Mutations in a nanobody modelled against a bacterial PsbP C-terminal domain-containing protein

The starting design is a 117-residue nanobody that sits against strands and neighbouring loops of a bacterial PsbP C-terminal domain-containing protein. All structures and changes in binding described here are computed predictions, not experimental observations. Residues are numbered sequentially along each chain, not by an antibody scheme.

Target sequence: MRALILLIASAFALPWQAPEERPFHDPEGRYQLVLRDRWEPVTYQDGAGNTVTDIVYGSSEEGLLRIRQFKVEPGISPRAFIEREEEVSLRFRPGYLRGAIESFGGVYPESVVFNFEFTRRGQKKVARYYVFKTDETTIYLLQFEGRPNVIRSTRNRLDLIARSFRARS

Starting nanobody: QVQLAESGGGLVQPGGSLRLSCSASGGFSSLFLAGWYRQAPGKQRELVASIILSFDGETNYADSVKGRFTISRDNVEKRVYLEMNNLKPEDTAVYYCNALRRGVHYWGQGTQVTVSS

Predicted starting complex, target first:
């Protein structure tokens, strides 16, 4: 009697994997980029009832990408912009530890990437911000924040997502 | 699948206080967001408050409850609370716990809050 061989419980052991590249379009039509790895959009309502979209890595406190548009004075550089943000806001985060501001090559001139650490609820978090000046009065800030093993260990994949960013009109 | 259970509803006089509690099967540690919605008779369900459970615990409140209601979570992430102060007759509704996991919203069965005037 050999009828029992068919019960291959191991067949469902394969890990789920997201598609390699997933186009993402801003619901408000301002930009687009290509998501990779476990970065995926989620939607919810704010206090005014508006739909908010965030981009999340995994299912917990692993990673968050937020994309913010700023109207700025003509002539401000991406580096000057992020240095101002550090001075007035970022440096006050608990456990703040400034990292490097580095040139970030791409289609937008003078782009930079800024790394820093901070603490939230007793846990170390890492930030990697990309700063793009898309025209004379517009800066986009791509804010990656999360656990060190997400932000630092996947740096090359974050760079690929950031290089895919395109402002629209 | 996330199962949510609310408690703490009841009857209270105007100006009174109530604290709602929500538990989730498996706790809140794997959830992105938890919140409270309410539905009054003849009205659509509306957001009352939400908290992003990952990252900084960012909160959102409906304008009608700002300064009176507070959303919070316990330290071990087993429960989410809605502390309701200075209650008004217009706060009368069924209050629903909400959770968001991997793009899917989950709902409790609701708890009645009645503010008699």
């Amino acid at each position: 009697m050999r009828a029992l061989i068919l019960l291959i419980a191991s067949a469902f052991a394969l890990p789920w994997q997201a598609p390699e590249e997933r186009p993402f379009h801003d619901p408000e039509g301002r930009y687009q980029l290509v998501l990779r790895d476990r970065w995926e959009p989620v939607t919810y309502q704010d206090g005014a009832g508006n739909t908010v979209t965030d981009i999340v890595y995994g299912s917990s406190e692993e990673g968050l990408l937020r994309i913010r548009q700023f109207k700025v004075e003509p002539g401000i550089s991406p580096r000057a912009f992020i240095e101002r943000e550090e001075e007035v806001s970022l440096r006050f985060r608990p456990g703040y530890l400034r990292g490097a501001i580095e040139s970030f090559g791409g289609v937008y001139p003078e782009s930079v990437v800024f790394n820093f650490e901070f603490t939230r609820r007793g846990q170390k978090k890492v930030a990697r911000y990309y700063v793009f000046k898309t025209d004379e009065t517009t800066i986009y800030l791509l804010q990656f924040e999360g656990r060190p093993n997400v932000i630092r260990s996947t740096r090359n994949r974050l760079d690929l997502i950031a290089r895919s960013f395109r402002a629209r009109s | 699948q996330v199962q949510l259970a609310e408690s703490g509803g009841g009857l209270v006089q105007p100006g009174g206080s109530l604290r709602l509690s929500c538990s989730a099967s498996g706790g809140f540690s794997s959830l992105f967001l938890a919140g409270w919605y309410r539905q009054a008779p003849g009205k659509q369900r509306e957001l009352v408050a939400s908290i992003i459970l990952s990252f900084d615990g960012e909160t959102n409140y409906a304008d009608s409850v700002k300064g009176r209601f507070t959303i919070s979570r316990d330290n071990v992430e087993k429960r989410v609370y809605l502390e309701m102060n200075n209650l008004k007759p217009e706060d009368t509704a069924v209050y629903y716990c909400n959770a968001l996991r991997r793009g899917v919203h989950y709902w409790g069965q609701g708890t009645q809050v009645t503010v008699s005037s």

Nanobody F32 and L33 (CDR1), I52 (CDR2) and L100 (CDR3) gather around target Y44. In CDR2, F55 rests against target L64, E145 and G146, and E58 forms a salt bridge with target R66. Framework residues L47 and N60 both touch target D46. Each candidate carries one or more nanobody mutations and is compared with the reference, the best design up to that point.

The first candidate, F32->W, makes the modelled interaction much weaker. The phenylalanine lies against target V42, Y44, D54 and V56, whereas the tryptophan variant has no reliable pose. The larger double ring probably does not fit this site.

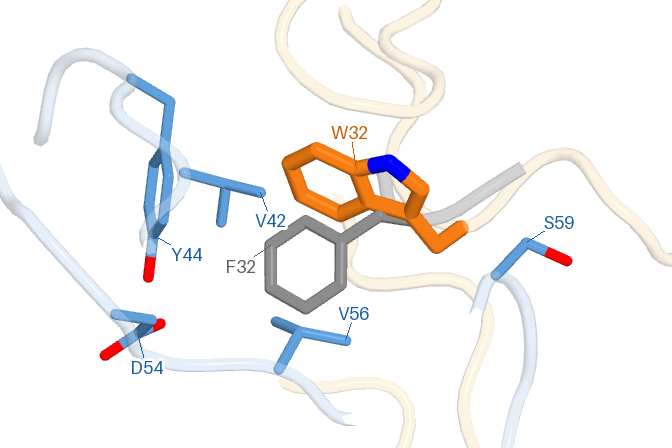
F32->W overlaid on the earlier pose near target V42, Y44, D54 and V56, with the old side chain gray, the new one orange and target residues blue. These views use one predicted model apiece and draw its polar contacts as dashes; the description keeps to bonds found in a majority of the models.

With L53->Y + F55->Y in CDR2, the modelled interaction weakens. L53 only grazes target E61, while F55 has several contacts, including a backbone hydrogen bond to target R120. The candidate cannot be placed with confidence. An added hydroxyl beside target L64 may be unfavorable, but the two mutations are not separated.

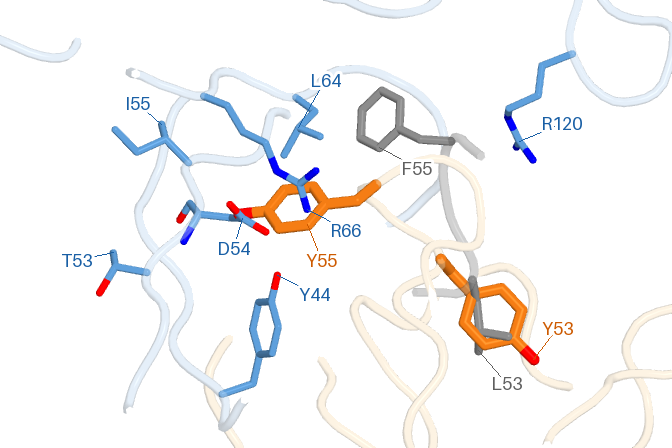
L53->Y + F55->Y overlaid on the earlier pose, near target Y44, D54, L64, R66 and R120.

R102->S, in CDR3, also gives a weaker modelled interaction. The arginine touches target S59 and sits near the like charge of target R38. Serine removes that charge but yields no dependable pose, so relieving repulsion does not appear to be enough.

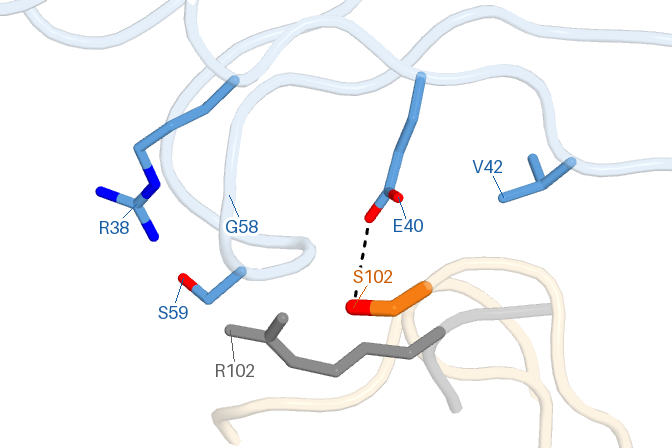
R102->S with target R38, E40, V42 and S59.

R102->P strengthens the modelled interaction and becomes the reference. Proline also removes the charge near target R38, and its ring lies against target E40 and V56. Nanobody L100 loses its packing with target Y44, and H105 its hydrogen bond to the backbone of target T43. Given the serine result, the benefit plausibly comes from nonpolar contact or a stiffer loop.

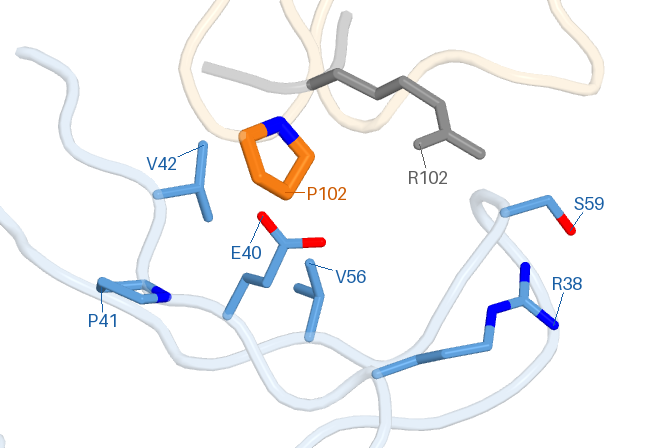
R102->P with target R38, E40, V42 and V56.

After L100->T, the modelled interaction is far weaker, and the pose is uncertain. Leucine only brushes target V42, T43 and Y44 in the reference, so its contacts hardly explain the size of the loss. It may help hold the surrounding nonpolar side chains in place.

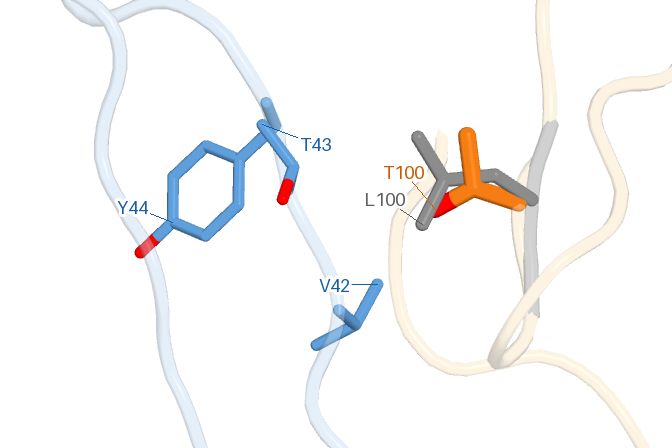
L100->T beside target V42, T43 and Y44.

I52->L sharply weakens the modelled interaction. Isoleucine rests on target Y44, and the leucine variant has no trustworthy pose. The two side chains are equal in size and differ in branching, which suggests sensitivity to shape in this version of CDR2.

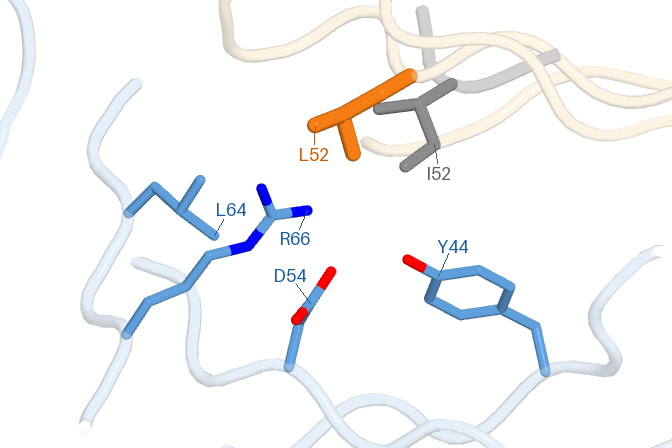
I52->L near target Y44, D54, L64 and R66.

S29->R + L53->Y + R101->K leaves the modelled interaction about the same. In CDR1, position 29 gives up a backbone hydrogen bond to target S60 and brings a positive charge near target R147. Y53 makes no persistent contact, and K101, like the arginine before it, only skims target V42. The reference is retained.

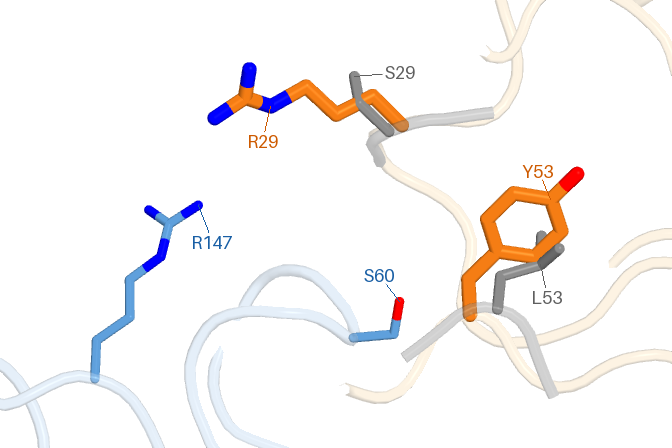
S29->R + L53->Y with target S60 and R147.

For S29->R + S54->A, the modelled interaction is again essentially unchanged. Alanine keeps the packing against target S60 but cannot make the serine's hydrogen bond to that residue's backbone. The backbone bonds from nanobody position 29 to target S60 and from F55 to target R120 also disappear. These bonds seem dispensable or compensated, and the candidate is not adopted.

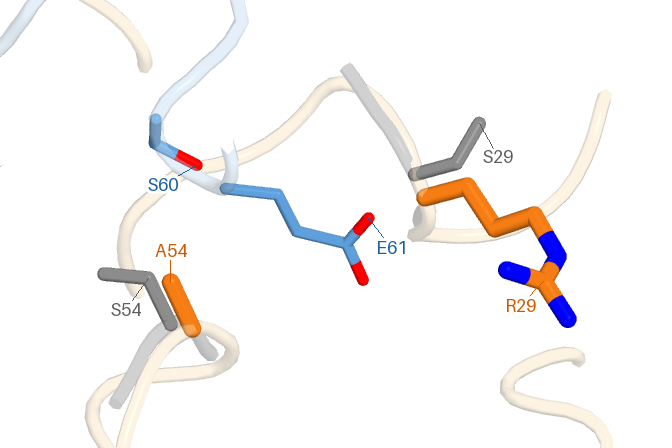
S29->R + S54->A beside target S60 and E61.

The modelled interaction becomes much weaker with I52->L + D56->E. Before the change, I52 contacts target Y44 and D56 lies just within reach of target R120; afterwards no pose is well defined. I52->L alone does similar damage on this reference, so the result says little about the glutamate.

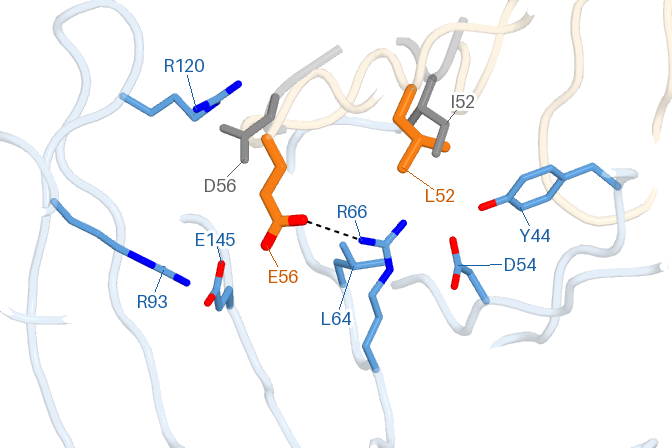
I52->L + D56->E near target Y44, R66 and R120.

S29->R + L53->Y + S54->A produces a stronger modelled interaction, and all three mutations are carried forward. Y53 makes a backbone hydrogen bond to target R121, and A54 touches target L64 as well as S60. Nanobody F55 leaves target R120 and gains target D54 and R66, while D56 forms a salt bridge with target R121, although R29 is near that same positive charge. The earlier candidates containing only one of the two CDR2 mutations gain nothing, so Y53 and A54 may act together to reseat the loop.

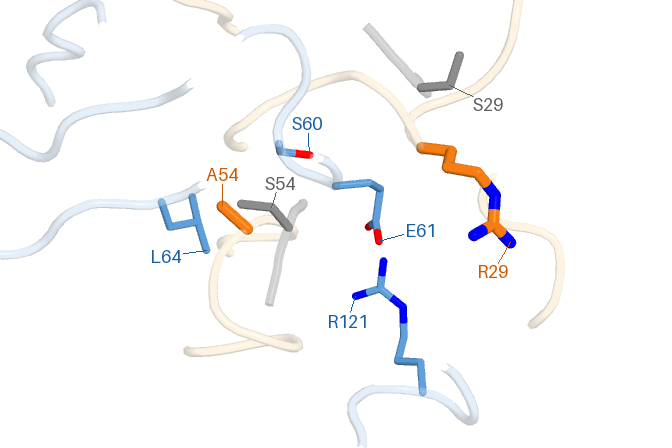
S29->R + S54->A with target S60, E61, L64 and R121.

F55->Q + D56->Y makes the modelled interaction far weaker, with no settled pose. It removes both the ring lying against target D54, L64 and R66 and the acid paired with target R121. Either loss could account for the result.

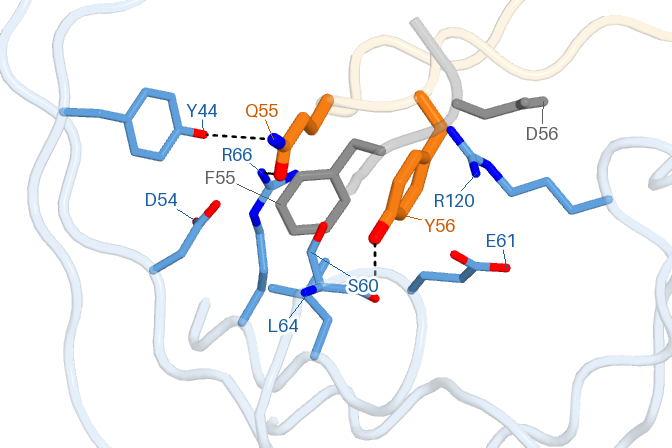
F55->Q + D56->Y near target D54, L64, R66 and R120.

With I52->L + R101->K, the modelled interaction gets stronger, and this candidate is the new reference. L52 rests on target Y44 as isoleucine does, and position 101 still only skims target V42. Nanobody R29 is no longer near target R121, and D56 loses its salt bridge to that residue. These contacts do not clearly explain the gain. Leucine, harmful in both earlier candidates, may be accommodated by the altered CDR2, though a contribution from K101 cannot be excluded.

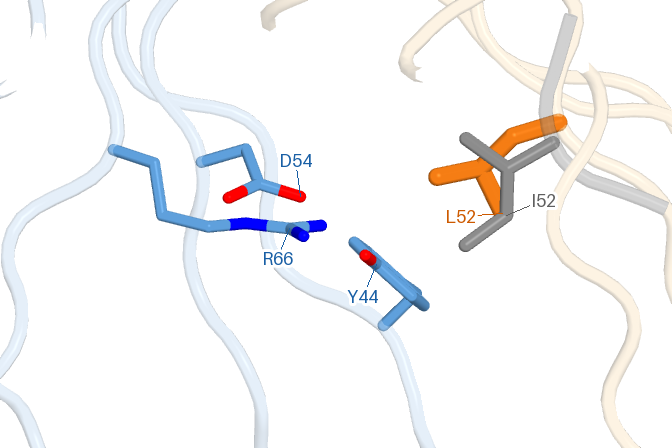
I52->L with target Y44, D54 and R66.

L33->V + L100->I greatly weakens the modelled interaction. V33 still touches target Y44, and I100 reaches both target V42 and Y44. Nanobody R29, F55 and H105 gain contacts elsewhere, but A54 loses target L64, and F55 loses target D54 and R66. The two side chains, both branched close to the backbone, may shift the nanobody enough to unseat CDR2.

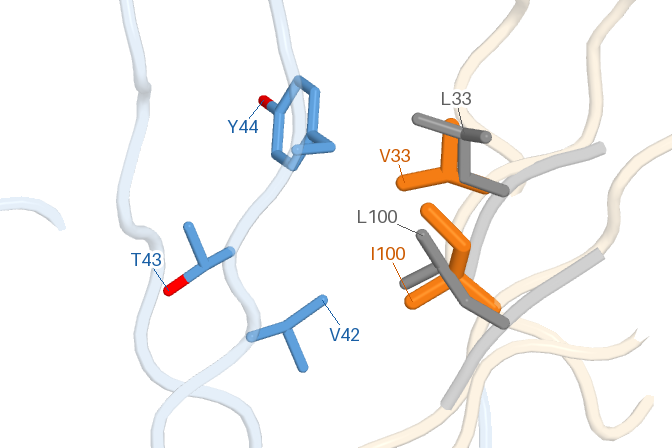
L33->V + L100->I beside target V42, T43 and Y44.

S30->I + L52->T likewise leaves the modelled interaction much weaker and the placement unresolved. S30 has only marginal contact with target S59, whereas L52 lies against target Y44. Putting a smaller, polar residue beside that ring is the likelier cause, but it is not tested alone.

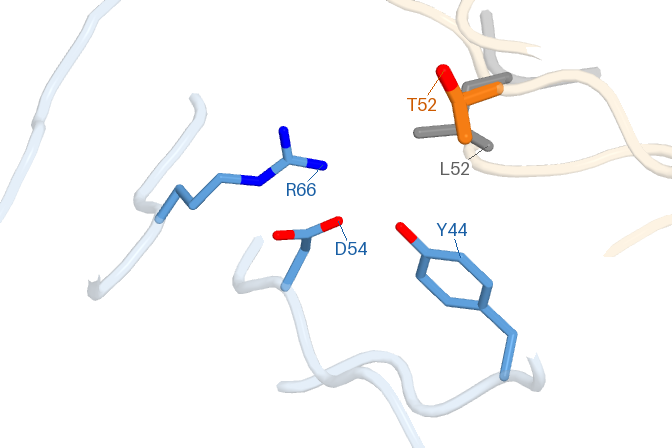
L52->T overlaid on the earlier pose, near target Y44, D54 and R66.

The modelled interaction is far weaker for L52->R, which has no reliable pose. A long, charged side chain replaces the leucine against target Y44, with target R66 nearby. Crowding, repulsion or burial of the charge could each contribute.

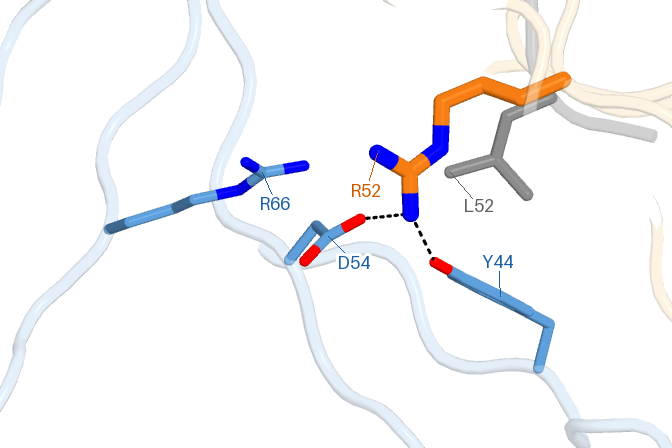
L52->R near target Y44, D54 and R66.

A54->L causes a large weakening of the modelled interaction. The alanine methyl group touches target L64, while the leucine variant cannot be positioned with confidence. Serine and alanine both fit here, so the space probably admits only a small residue.

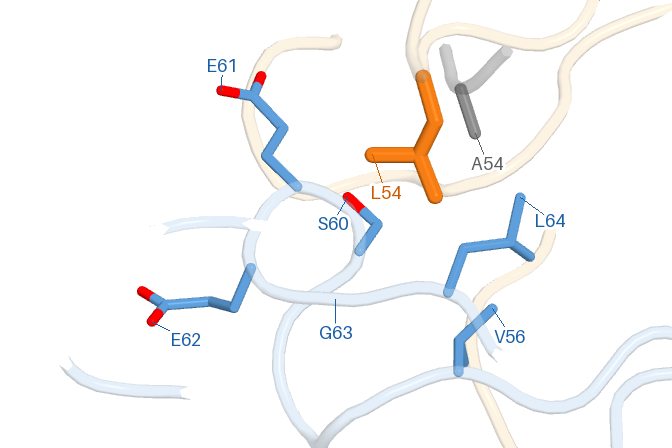
A54->L among target V56, S60, E61 and L64.

D56->E + H105->N makes the modelled interaction stronger, and both mutations enter the reference. In the preceding design D56 pairs with target R120, and the longer glutamate keeps that salt bridge. H105 only brushes target T43, and N105 has no lasting contact. Glutamate may reach the arginine more comfortably, but the contacts do not show which mutation is responsible.

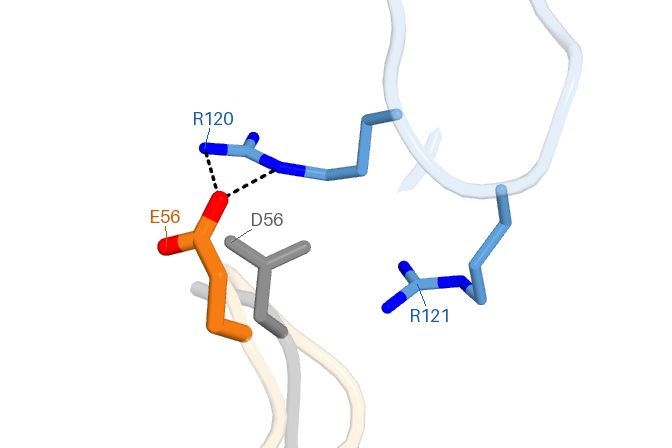
D56->E with target R120 and R121.

With F32->S + L100->I, the modelled interaction is much weaker and no dependable pose remains. Serine removes the ring spanning target V42, Y44, D54 and V56, and isoleucine reshapes the side chain against target V42. Losing the ring is a plausible cause, although L100->I also appears in an earlier, much weaker candidate.

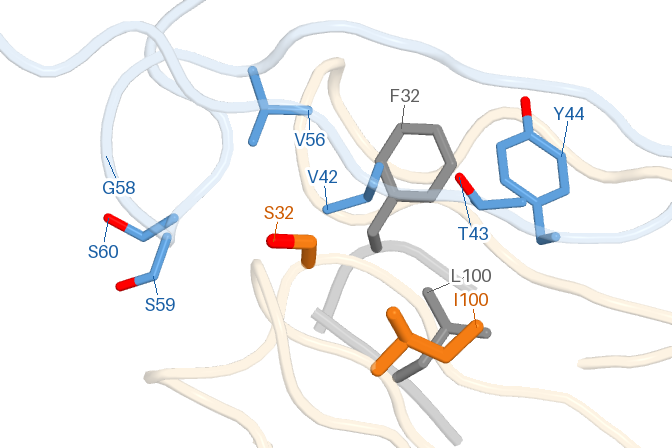
F32->S + L100->I near target V42, T43, Y44 and V56.

The best design overall is the reference produced by D56->E + H105->N, which also carries S29->R, I52->L, L53->Y, S54->A, R101->K and R102->P. Its modelled interaction is much stronger than that of the starting design, and its interface is predicted with confidence.

Final nanobody: QVQLAESGGGLVQPGGSLRLSCSASGGFRSLFLAGWYRQAPGKQRELVASILYAFEGETNYADSVKGRFTISRDNVEKRVYLEMNNLKPEDTAVYYCNALKPGVNYWGQGTQVTVSS

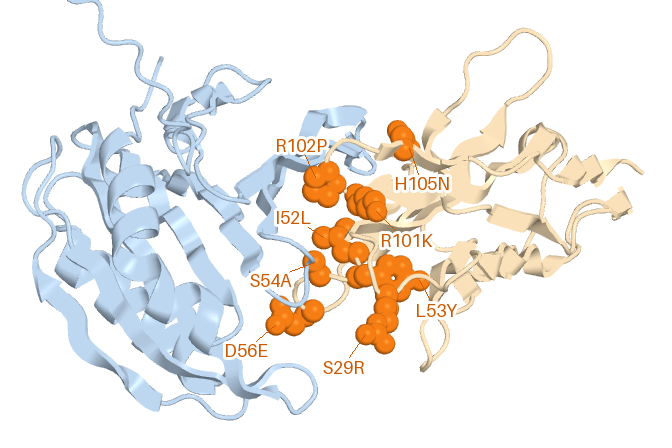
The whole final complex, with the target pale blue, the nanobody pale orange and the side chains that differ from the start as orange spheres.

The predictions favor a closely fitted nonpolar surface over target V42, Y44 and V56. The nanobody supplies it with phenylalanine at 32, leucines at 33 and 100, and proline at 102, which also meets target E40. Position 52 suits isoleucine or leucine against target Y44, with leucine succeeding only alongside the altered CDR2 and K101.

Around target L64, the predictions favor a small residue at nanobody position 54, together with tyrosine at 53 and phenylalanine at 55. In the final design, Y53 and F55 make backbone hydrogen bonds to target S60 and R121, respectively. Acidic side chains complement the nearby arginines, with nanobody E56 pairing with target R120 and E58 with target R66, although position 58 is never varied.

The changes predicted to be worth avoiding are tryptophan at 32, bulk at 54, arginine at 52, threonine at 100 and serine at 102. Every candidate that replaces F32, L33, F55 or L100 has a weaker modelled interaction, though several carry a second mutation. Even conservative substitutions among these nonpolar residues need checking in the design that will carry them.